A nanobody against the Myroides phage head closure protein

A lysine on one strand of the target meets the starting nanobody in several ways at once, through a salt bridge and through hydrogen bonds to both backbone and side chain. It belongs to the phage head closure protein from Myroides, where the site is a stretch of sheet and the loops around it. Nothing here was measured: the structures and the effects on binding are all computational predictions.

The target sequence, which may be one domain of the protein: MAVRKPYIGQMDRKIKILKVVNSKDRVGQEKSIIEVYSEPWAKLHSDFGSEDIDMAVMSSVSRVYVIRWRSDIERDGFKMLIEDCGVRYNVVSVSQLGRRSHLILKCVNEQ

The starting nanobody: EVQLVESGGGVVQPGGSLRLSCVASRIISRIFTMAWYRQTPGNQRDWLATILSPEFIDYADSVKGRFTVSRDNAKNTVYLQMNSLRPEDTALYYCRDEDTGYWGQGTLVTVSS

Predicted starting complex, target first:
């Protein structure tokens, strides 16, 4: 079986990567806001054979996305959210596929 | 927490084949990202291969075409099939859970006549 890497042609889904930014309201109190940081193309891996995530899956992971490698997302993605078709997910793991080729983003539903 | 145990190492002649196994303490699904590395004394561990699923596999150039990574989720095991082995493949071989950073203890492969 041929070894396959994700490519742009395999990425059929545009997602929003959201950054949590601390700011202050007009009375100086700390608050967090959510900003769109990037809108990359992604492959939704966990929908491959959808509804078939077995009991061996980390019980909270609901989505796995693959995007092209980016140093900023590799470094800071664990602090970010993904919005996909209006639904938000917290990124709980960022790992590489290969070396500076792609990133694997594992996510849980926003609580 | 994941405990990883590698096995299948041994002594083989150049050109030979070995299959390494990495058994995890919990079921490995297509969601976990697993990798193989190797290390010679005095050197850093070298990345060899990463597998998320049969669709998402990558290899280091030094082993591409000779090594094949696979997984069997029913057996909670990741494999490294090593063909056309060379003396420079002699090393301790480790599997790693790339999501957690945990390493196995390693299995020794020696390629010599």
């Amino acid at each position: 079986m041929a070894v396959r890497k994700p490519y742009i042609g395999q990425m059929d889904r545009k997602i929003k990567i959201l950054k949590v930014v601390n700011s202050k309201d007009r009375v100086g109190q700390e608050k967090s806001i959510i900003e769109v940081y990037s809108e990359p193309w992604a492959k939704l891996h966990s929908d491959f054979g959808s509804e078939d995530i077995d009991m061996a899956v980390m019980s909270s992971v609901s989505r796995v996305y693959v995007i092209r490698w980016r140093s900023d997302i590799e470094r800071d993605g664990f602090k970010m959210l993904i919005e996909d078709c209006g639904v938000r997910y917290n990124v709980v793991s960022v790992s590489q596929l290969g070396r500076r080729s792609h990133l694997i983003l594992k996510c849980v539903n926003e609580q | 927490e994941v405990q990883l145990v590698e096995s299948g190492g041994g002594v083989v002649q150049p050109g030979g084949s070995l299959r390494l196994s990495c058994v995890a303490s919990r079921i490995i699904s297509r969601i976990f990202t697993m990798a193989w590395y190797r290390q010679t004394p005095g050197n850093q561990r070298d990345w060899l291969a990463t597998i998320l699923s049969p669709e998402f596999i990558d290899y280091a150039d030094s082993v591409k075409g000779r090594f094949t990574v696979s997984r069997d989720n029913a057996k909670n095991t990741v494999y490294l099939q090593m063909n056309s082995l060379r003396p420079e493949d002699t090393a301790l071989y480790y599997c790693r859970d790339e999501d957690t950073g945990y390493w196995g203890q390693g299995t020794l492969v020696t390629v010599s006549s």

Numbering is sequential along each chain, with no antibody scheme applied. The lysine is target K106, held by the nanobody's I31 and T33 in CDR1 and D99 in CDR3. In CDR2, L52 and F56 lie against the target's strands, while framework W47 rests on target G98 and R99. Every mutation is in the nanobody and is compared with the current lead, initially the starting design.

The first trial, I27V, leaves predicted binding about the same. This CDR1 isoleucine only grazes target A56, and the shorter valine makes no steady contact. Nanobody F56 also slips off target P6, at no evident cost. The current lead stays.

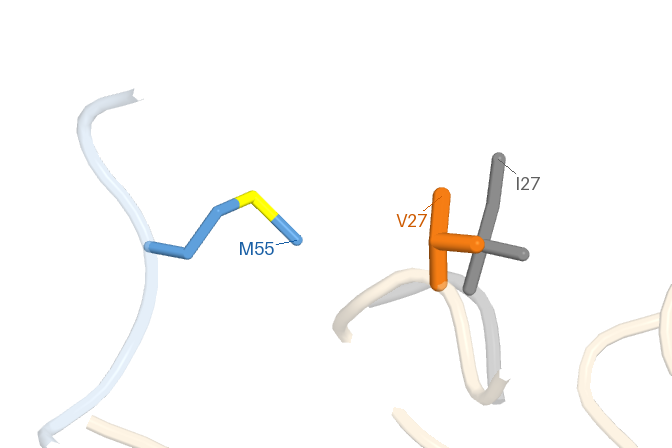
I27V near target M55, with the old binder laid onto the new pose; in close-ups the old side chain is gray, the new one orange and target residues blue. In every panel, a dashed line is a polar contact in that particular model; only those that persist from model to model count as bonds in the text.

L52F+Y59W+D99R is predicted to weaken binding, and the variant has no reliable pose. In the current lead, L52 packs against target H45 and I104, Y59 has no steady partner, and D99 pairs with target K106. An arginine facing that lysine is a plausible culprit, but the mutations cannot be judged separately.

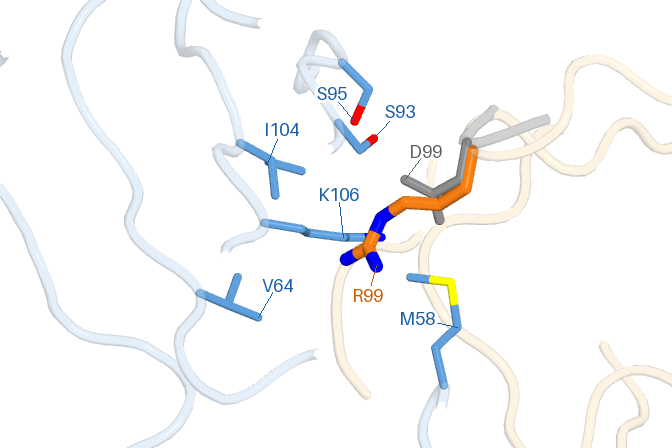
D99R laid onto the earlier design's pose, with target S93, S95 and K106.

Y59R makes little difference to predicted binding and is not kept. Neither tyrosine nor arginine holds a steady target contact from this CDR2 position, which probably explains why a new charge is tolerated. Nanobody F56 again loses target P6.

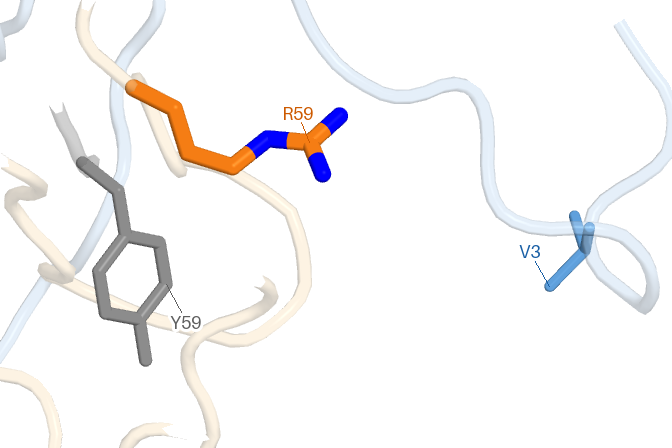
Y59R with target V3.

E98Y gives a poorer predicted binder, whose placement on the target is uncertain. The CDR3 glutamate only brushes target S95, so lost contacts do not explain this. A bulky ring might disturb the loop that presents the neighbouring D99.

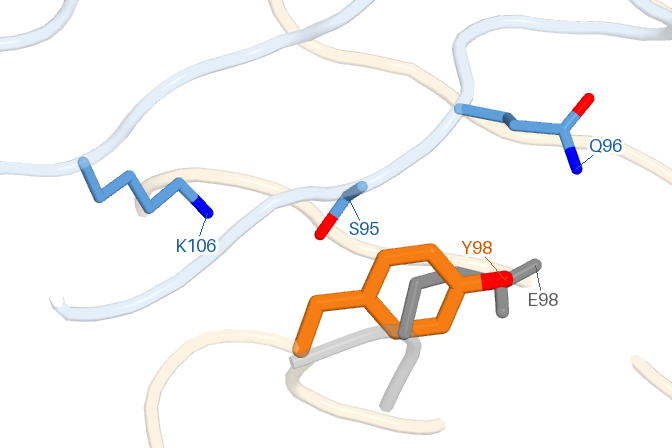
E98Y with target S95, Q96 and K106.

With I31D, the nanobody is predicted to bind much more weakly. I31 packs against target V61 and V64 while its backbone hydrogen-bonds to target K106. The aspartate variant finds no dependable pose, presumably because a carboxylate is costly to strip of water and set against valines, even with a lysine nearby.

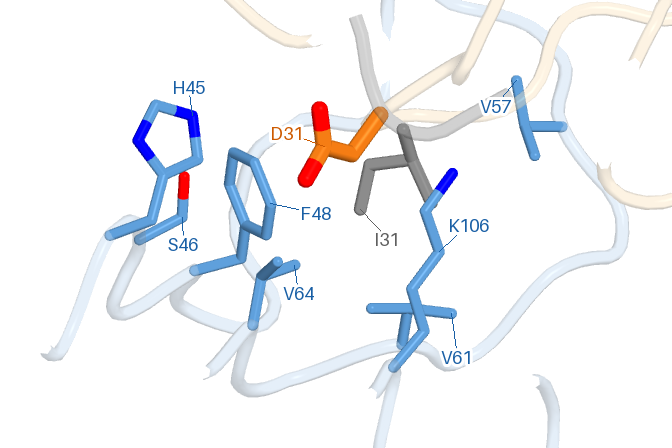
I31D with target F48, V61, V64 and K106.

R30K has essentially no effect on predicted binding. The CDR1 arginine lies on target F48 and forms a salt bridge with target D52; lysine sustains neither contact. The pose shifts, and nanobody F56 trades target P6 for I8. R30's contacts therefore look dispensable, though the current lead retains it.

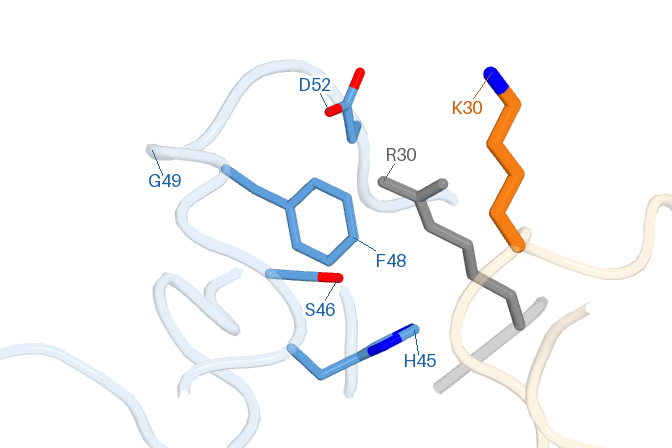
R30K with target F48 and D52.

D99G is predicted to weaken binding greatly. The aspartate hydrogen-bonds to target S93 and lies along target K106, forming a salt bridge with it. Glycine can do none of this and may also loosen CDR3, and the variant cannot be placed with confidence.

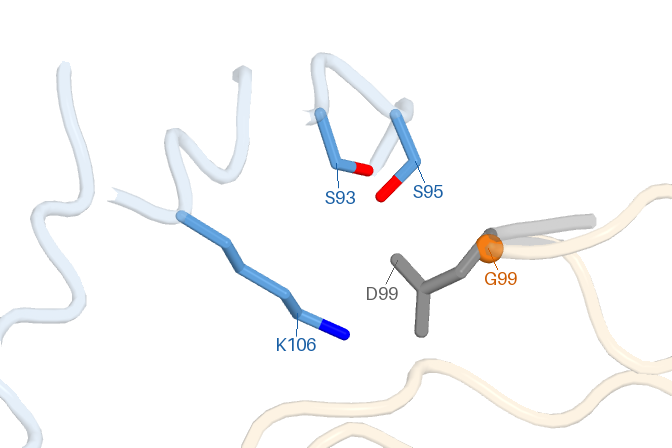
D99G laid onto the earlier design's pose, with target S93, S95 and K106.

For E55D, predicted binding is about level with the current lead, which stands. Shortening this CDR2 acid loses a salt bridge to target R4 and leaves only a glancing contact with target Y7. In the shifted pose, nanobody S53 hydrogen-bonds to target H45 and D58 packs on target L97, while F56 leaves target P6. The gains and losses may simply cancel.

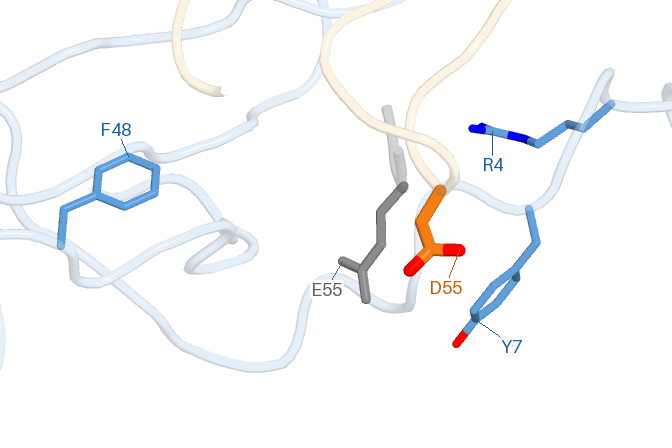
E55D with target R4 and Y7.

D99L makes a far poorer predicted binder, with no settled pose. Leucine branches much as aspartate does, but it can neither hydrogen-bond to target S93 nor answer the charge of target K106. Filling the space is apparently not enough.

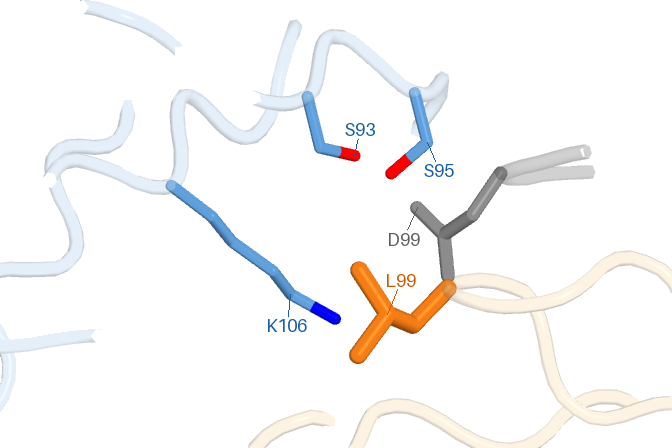
D99L with target S93, S95 and K106.

D99F, too, is predicted to weaken binding sharply. An aromatic ring can in principle sit against a lysine's positive charge, but no credible pose emerges here. It seems no substitute for the aspartate's bonds to target S93 and K106.

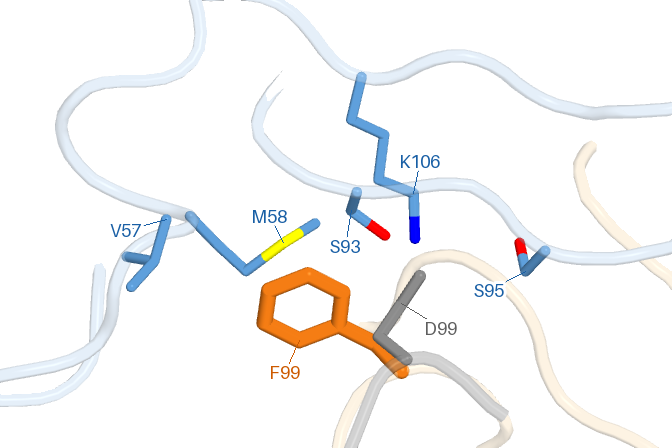
D99F with target M58, S93, S95 and K106.

The D99T variant is predicted to bind far more weakly and also lacks a trustworthy pose. Threonine is small and can hydrogen-bond, yet it cannot form the salt bridge to target K106. Every replacement so far removes the negative charge, which suggests that the carboxylate is what matters.

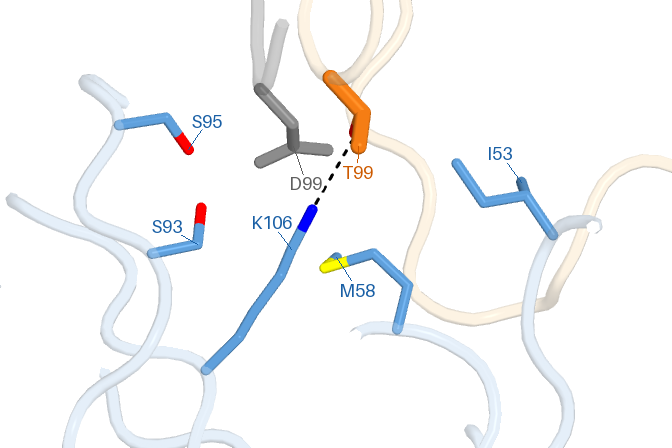
D99T with target S93, S95 and K106.

I31V is roughly neutral for predicted binding and is not adopted. Valine keeps the backbone hydrogen bond to target K106 and packs on target F48 instead of V61 and V64. Set beside I31D, this suggests that the position needs a nonpolar side chain, with some latitude in size.

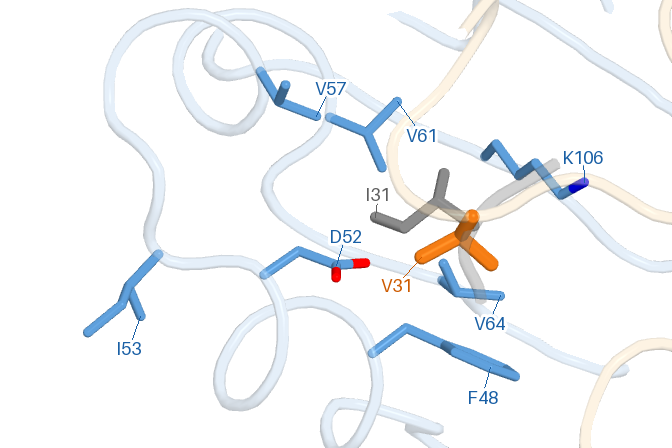
I31V with target F48, V61, V64 and K106.

L52D produces a much poorer predicted binder, with no convincing pose. The leucine covers target H45 and I104 on the face of the sheet. Aspartate removes that nonpolar packing and probably leaves a charge against the isoleucine.

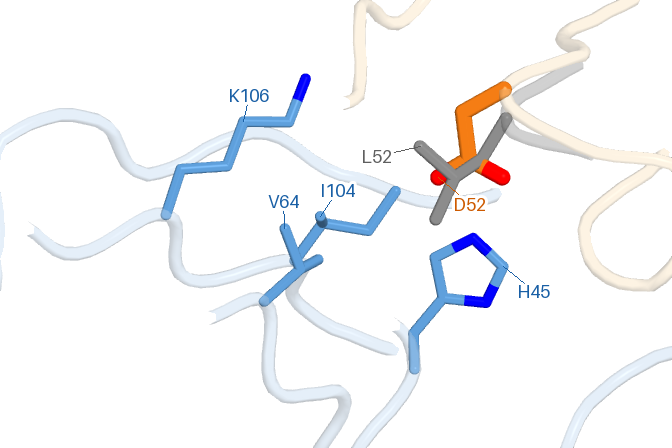
L52D laid onto the earlier design's pose, with target H45 and I104.

I28N is predicted to strengthen binding and becomes the current lead. The CDR1 isoleucine has no steady target contact, whereas asparagine lightly touches target V57, M58 and S59. Such faint contacts explain little, though a polar amide may suit this edge of the interface better than an unpartnered hydrophobic group.

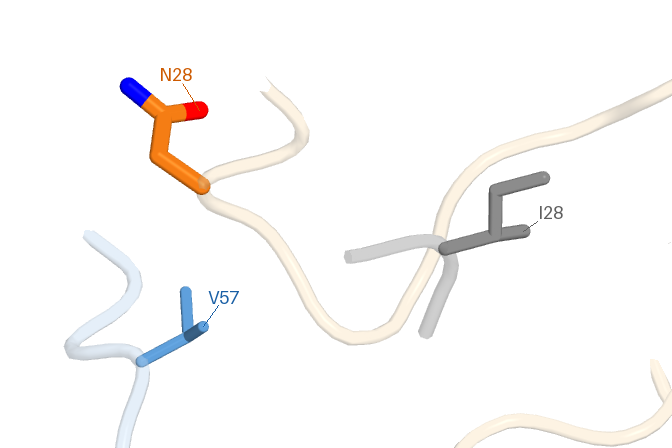
I28N with target V57, the old binder laid onto the new pose.

P54H+F56L+D99R is predicted to weaken binding severely, leaving no well-defined pose. P54 has no steady contact, but F56 spans target P6, K43, H45, V66 and L97, a surface that leucine would probably cover less well. D99R also removes the acid facing target K106, so the loss cannot be assigned to any one mutation.

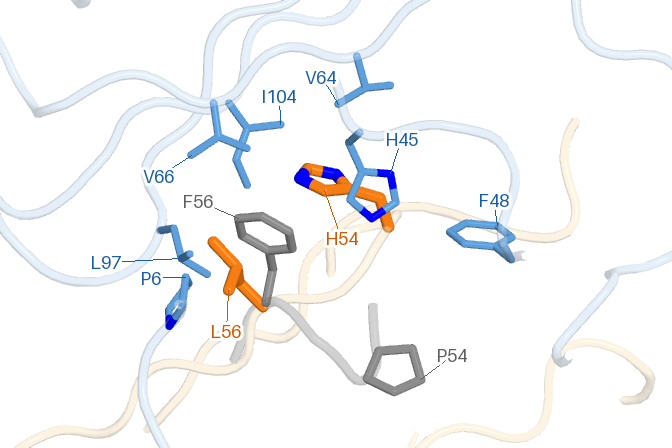
F56L and P54H laid onto the earlier design's pose, with target P6, H45, V66 and L97.

With S29R, the nanobody is predicted to bind more weakly, and its pose becomes uncertain. The CDR1 serine scarcely touches target V57, so the contacts offer no clear reason. Arginine's charge, or its effect on the loop's shape, may be unfavorable here.

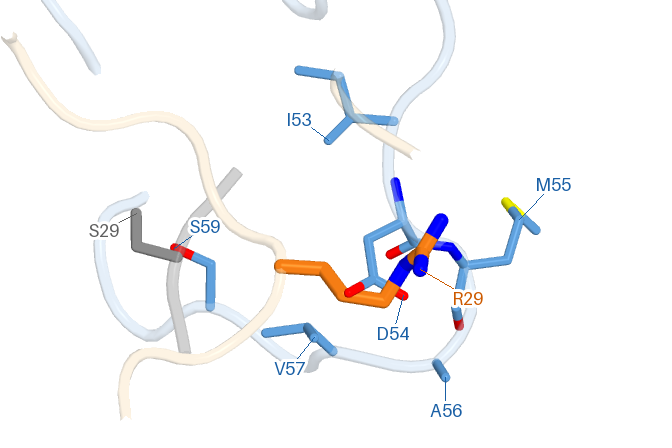
S29R laid onto the earlier design's pose, with target M55, A56 and V57.

L52P is predicted to bind far more weakly, again without a reliable pose. Proline is nonpolar, but it lacks leucine's reach toward target H45 and I104 and constrains the CDR2 backbone. Together with L52D, it suggests that leucine's packing on this patch is important.

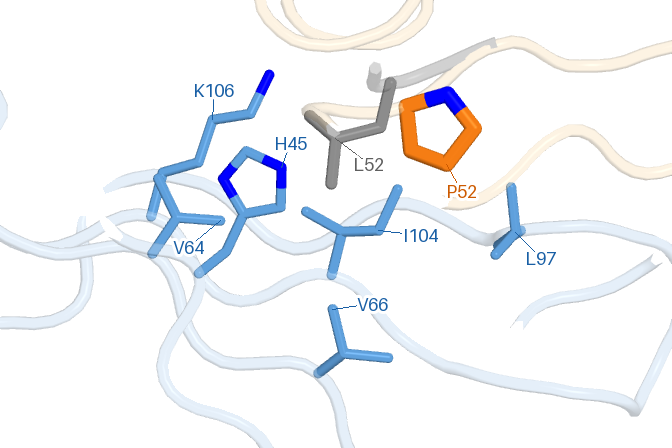
L52P laid onto the earlier design's pose, with target H45 and I104.

D58E gives a better predicted binder and is carried forward alongside I28N. The CDR2 aspartate forms a salt bridge with target K5 and packs on K5, L97 and G98. Glutamate gives up K5, keeps L97 and G98, and reaches a hydrogen bond with target S101. As the pose shifts, nanobody F56 and Y59 leave target P6 and V3, and nanobody K64 moves away from the like charge of target K5. The new hydrogen bond and the eased repulsion may outweigh the lost salt bridge.

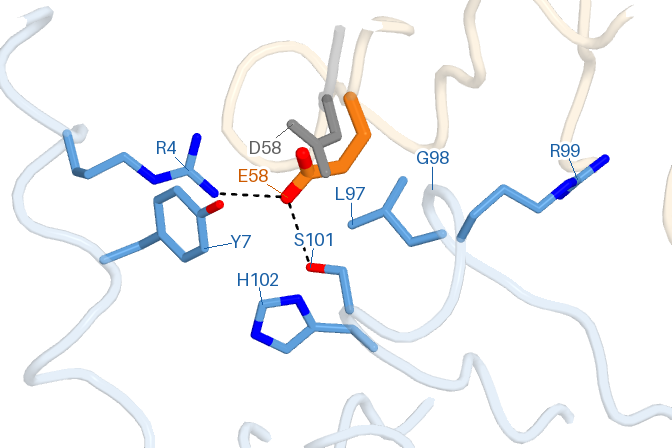
D58E with target L97, G98 and S101.

S29F+F32S+T33V is predicted to strengthen binding and becomes the current lead. Position 29 has no steady contact before or after, and position 32 just grazes target K106 either way. At 33, exchanging a hydroxyl for a methyl loses the hydrogen bond to target K106, but valine packs on target S95 as well as I104. The pose shifts: nanobody I31 gains packing on target V64 and K106, and E58 on target S101, while F56 loses target H45 and D99 its hydrogen bond to target S93. Closer nonpolar packing by CDR1 is a reasonable explanation, but none of these mutations is tested alone.

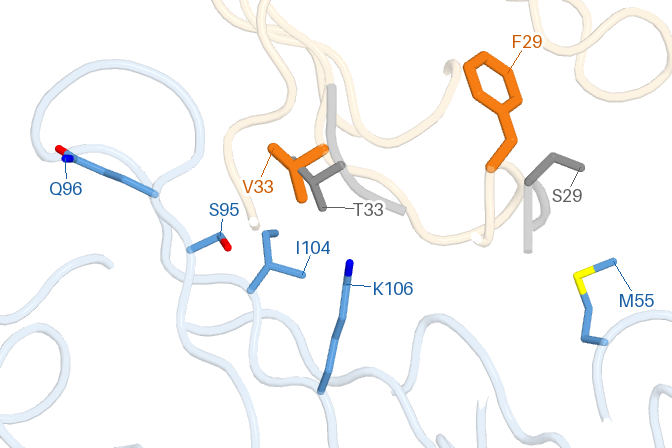
T33V and S29F with target M55, S95, I104 and K106.

The best design overall carries I28N+S29F+F32S+T33V+D58E. It is a far better predicted binder than the start, and its interface is modelled with confidence. Here N28 packs on target M55 and hydrogen-bonds to target S59, D99 hydrogen-bonds to target S95, and framework Y37 hydrogen-bonds to target R99.

The final sequence: EVQLVESGGGVVQPGGSLRLSCVASRINFRISVMAWYRQTPGNQRDWLATILSPEFIEYADSVKGRFTVSRDNAKNTVYLQMNSLRPEDTALYYCRDEDTGYWGQGTLVTVSS

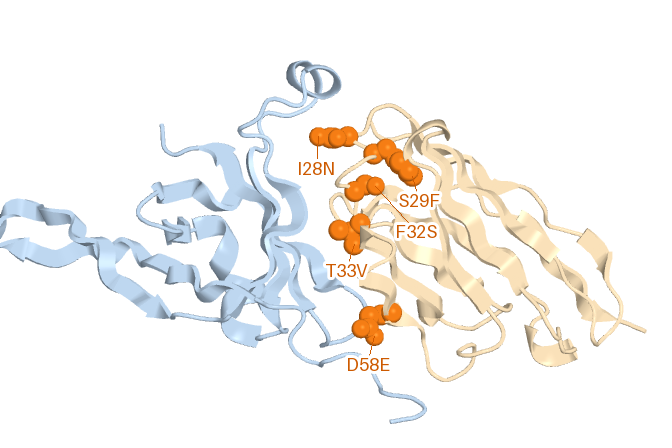
The final complex, with the target pale blue, the binder pale orange and side chains that differ from the start as orange spheres.

For this target, the predictions favor an aspartate at nanobody position 99 to pair with target K106, and nonpolar cover for the sheet around that lysine. That means isoleucine or valine at 31, by target F48, V61 and V64, and leucine at 52, over target H45 and I104. Valine at 33 and phenylalanine at 56 extend this cover in the best design, although neither is tested in isolation. At the edges, the predictions favor asparagine at 28, by target S59, and glutamate at 58, long enough to reach target S101. Positions 27, 30, 55 and 59 tolerate the substitutions tried, and the salt bridges to target R4, K5 and D52 each appear expendable. The changes to avoid are removing the charge at 99, putting aspartate at 31 or 52, and introducing proline at 52, with smaller predicted penalties for arginine at 29 and tyrosine at 98.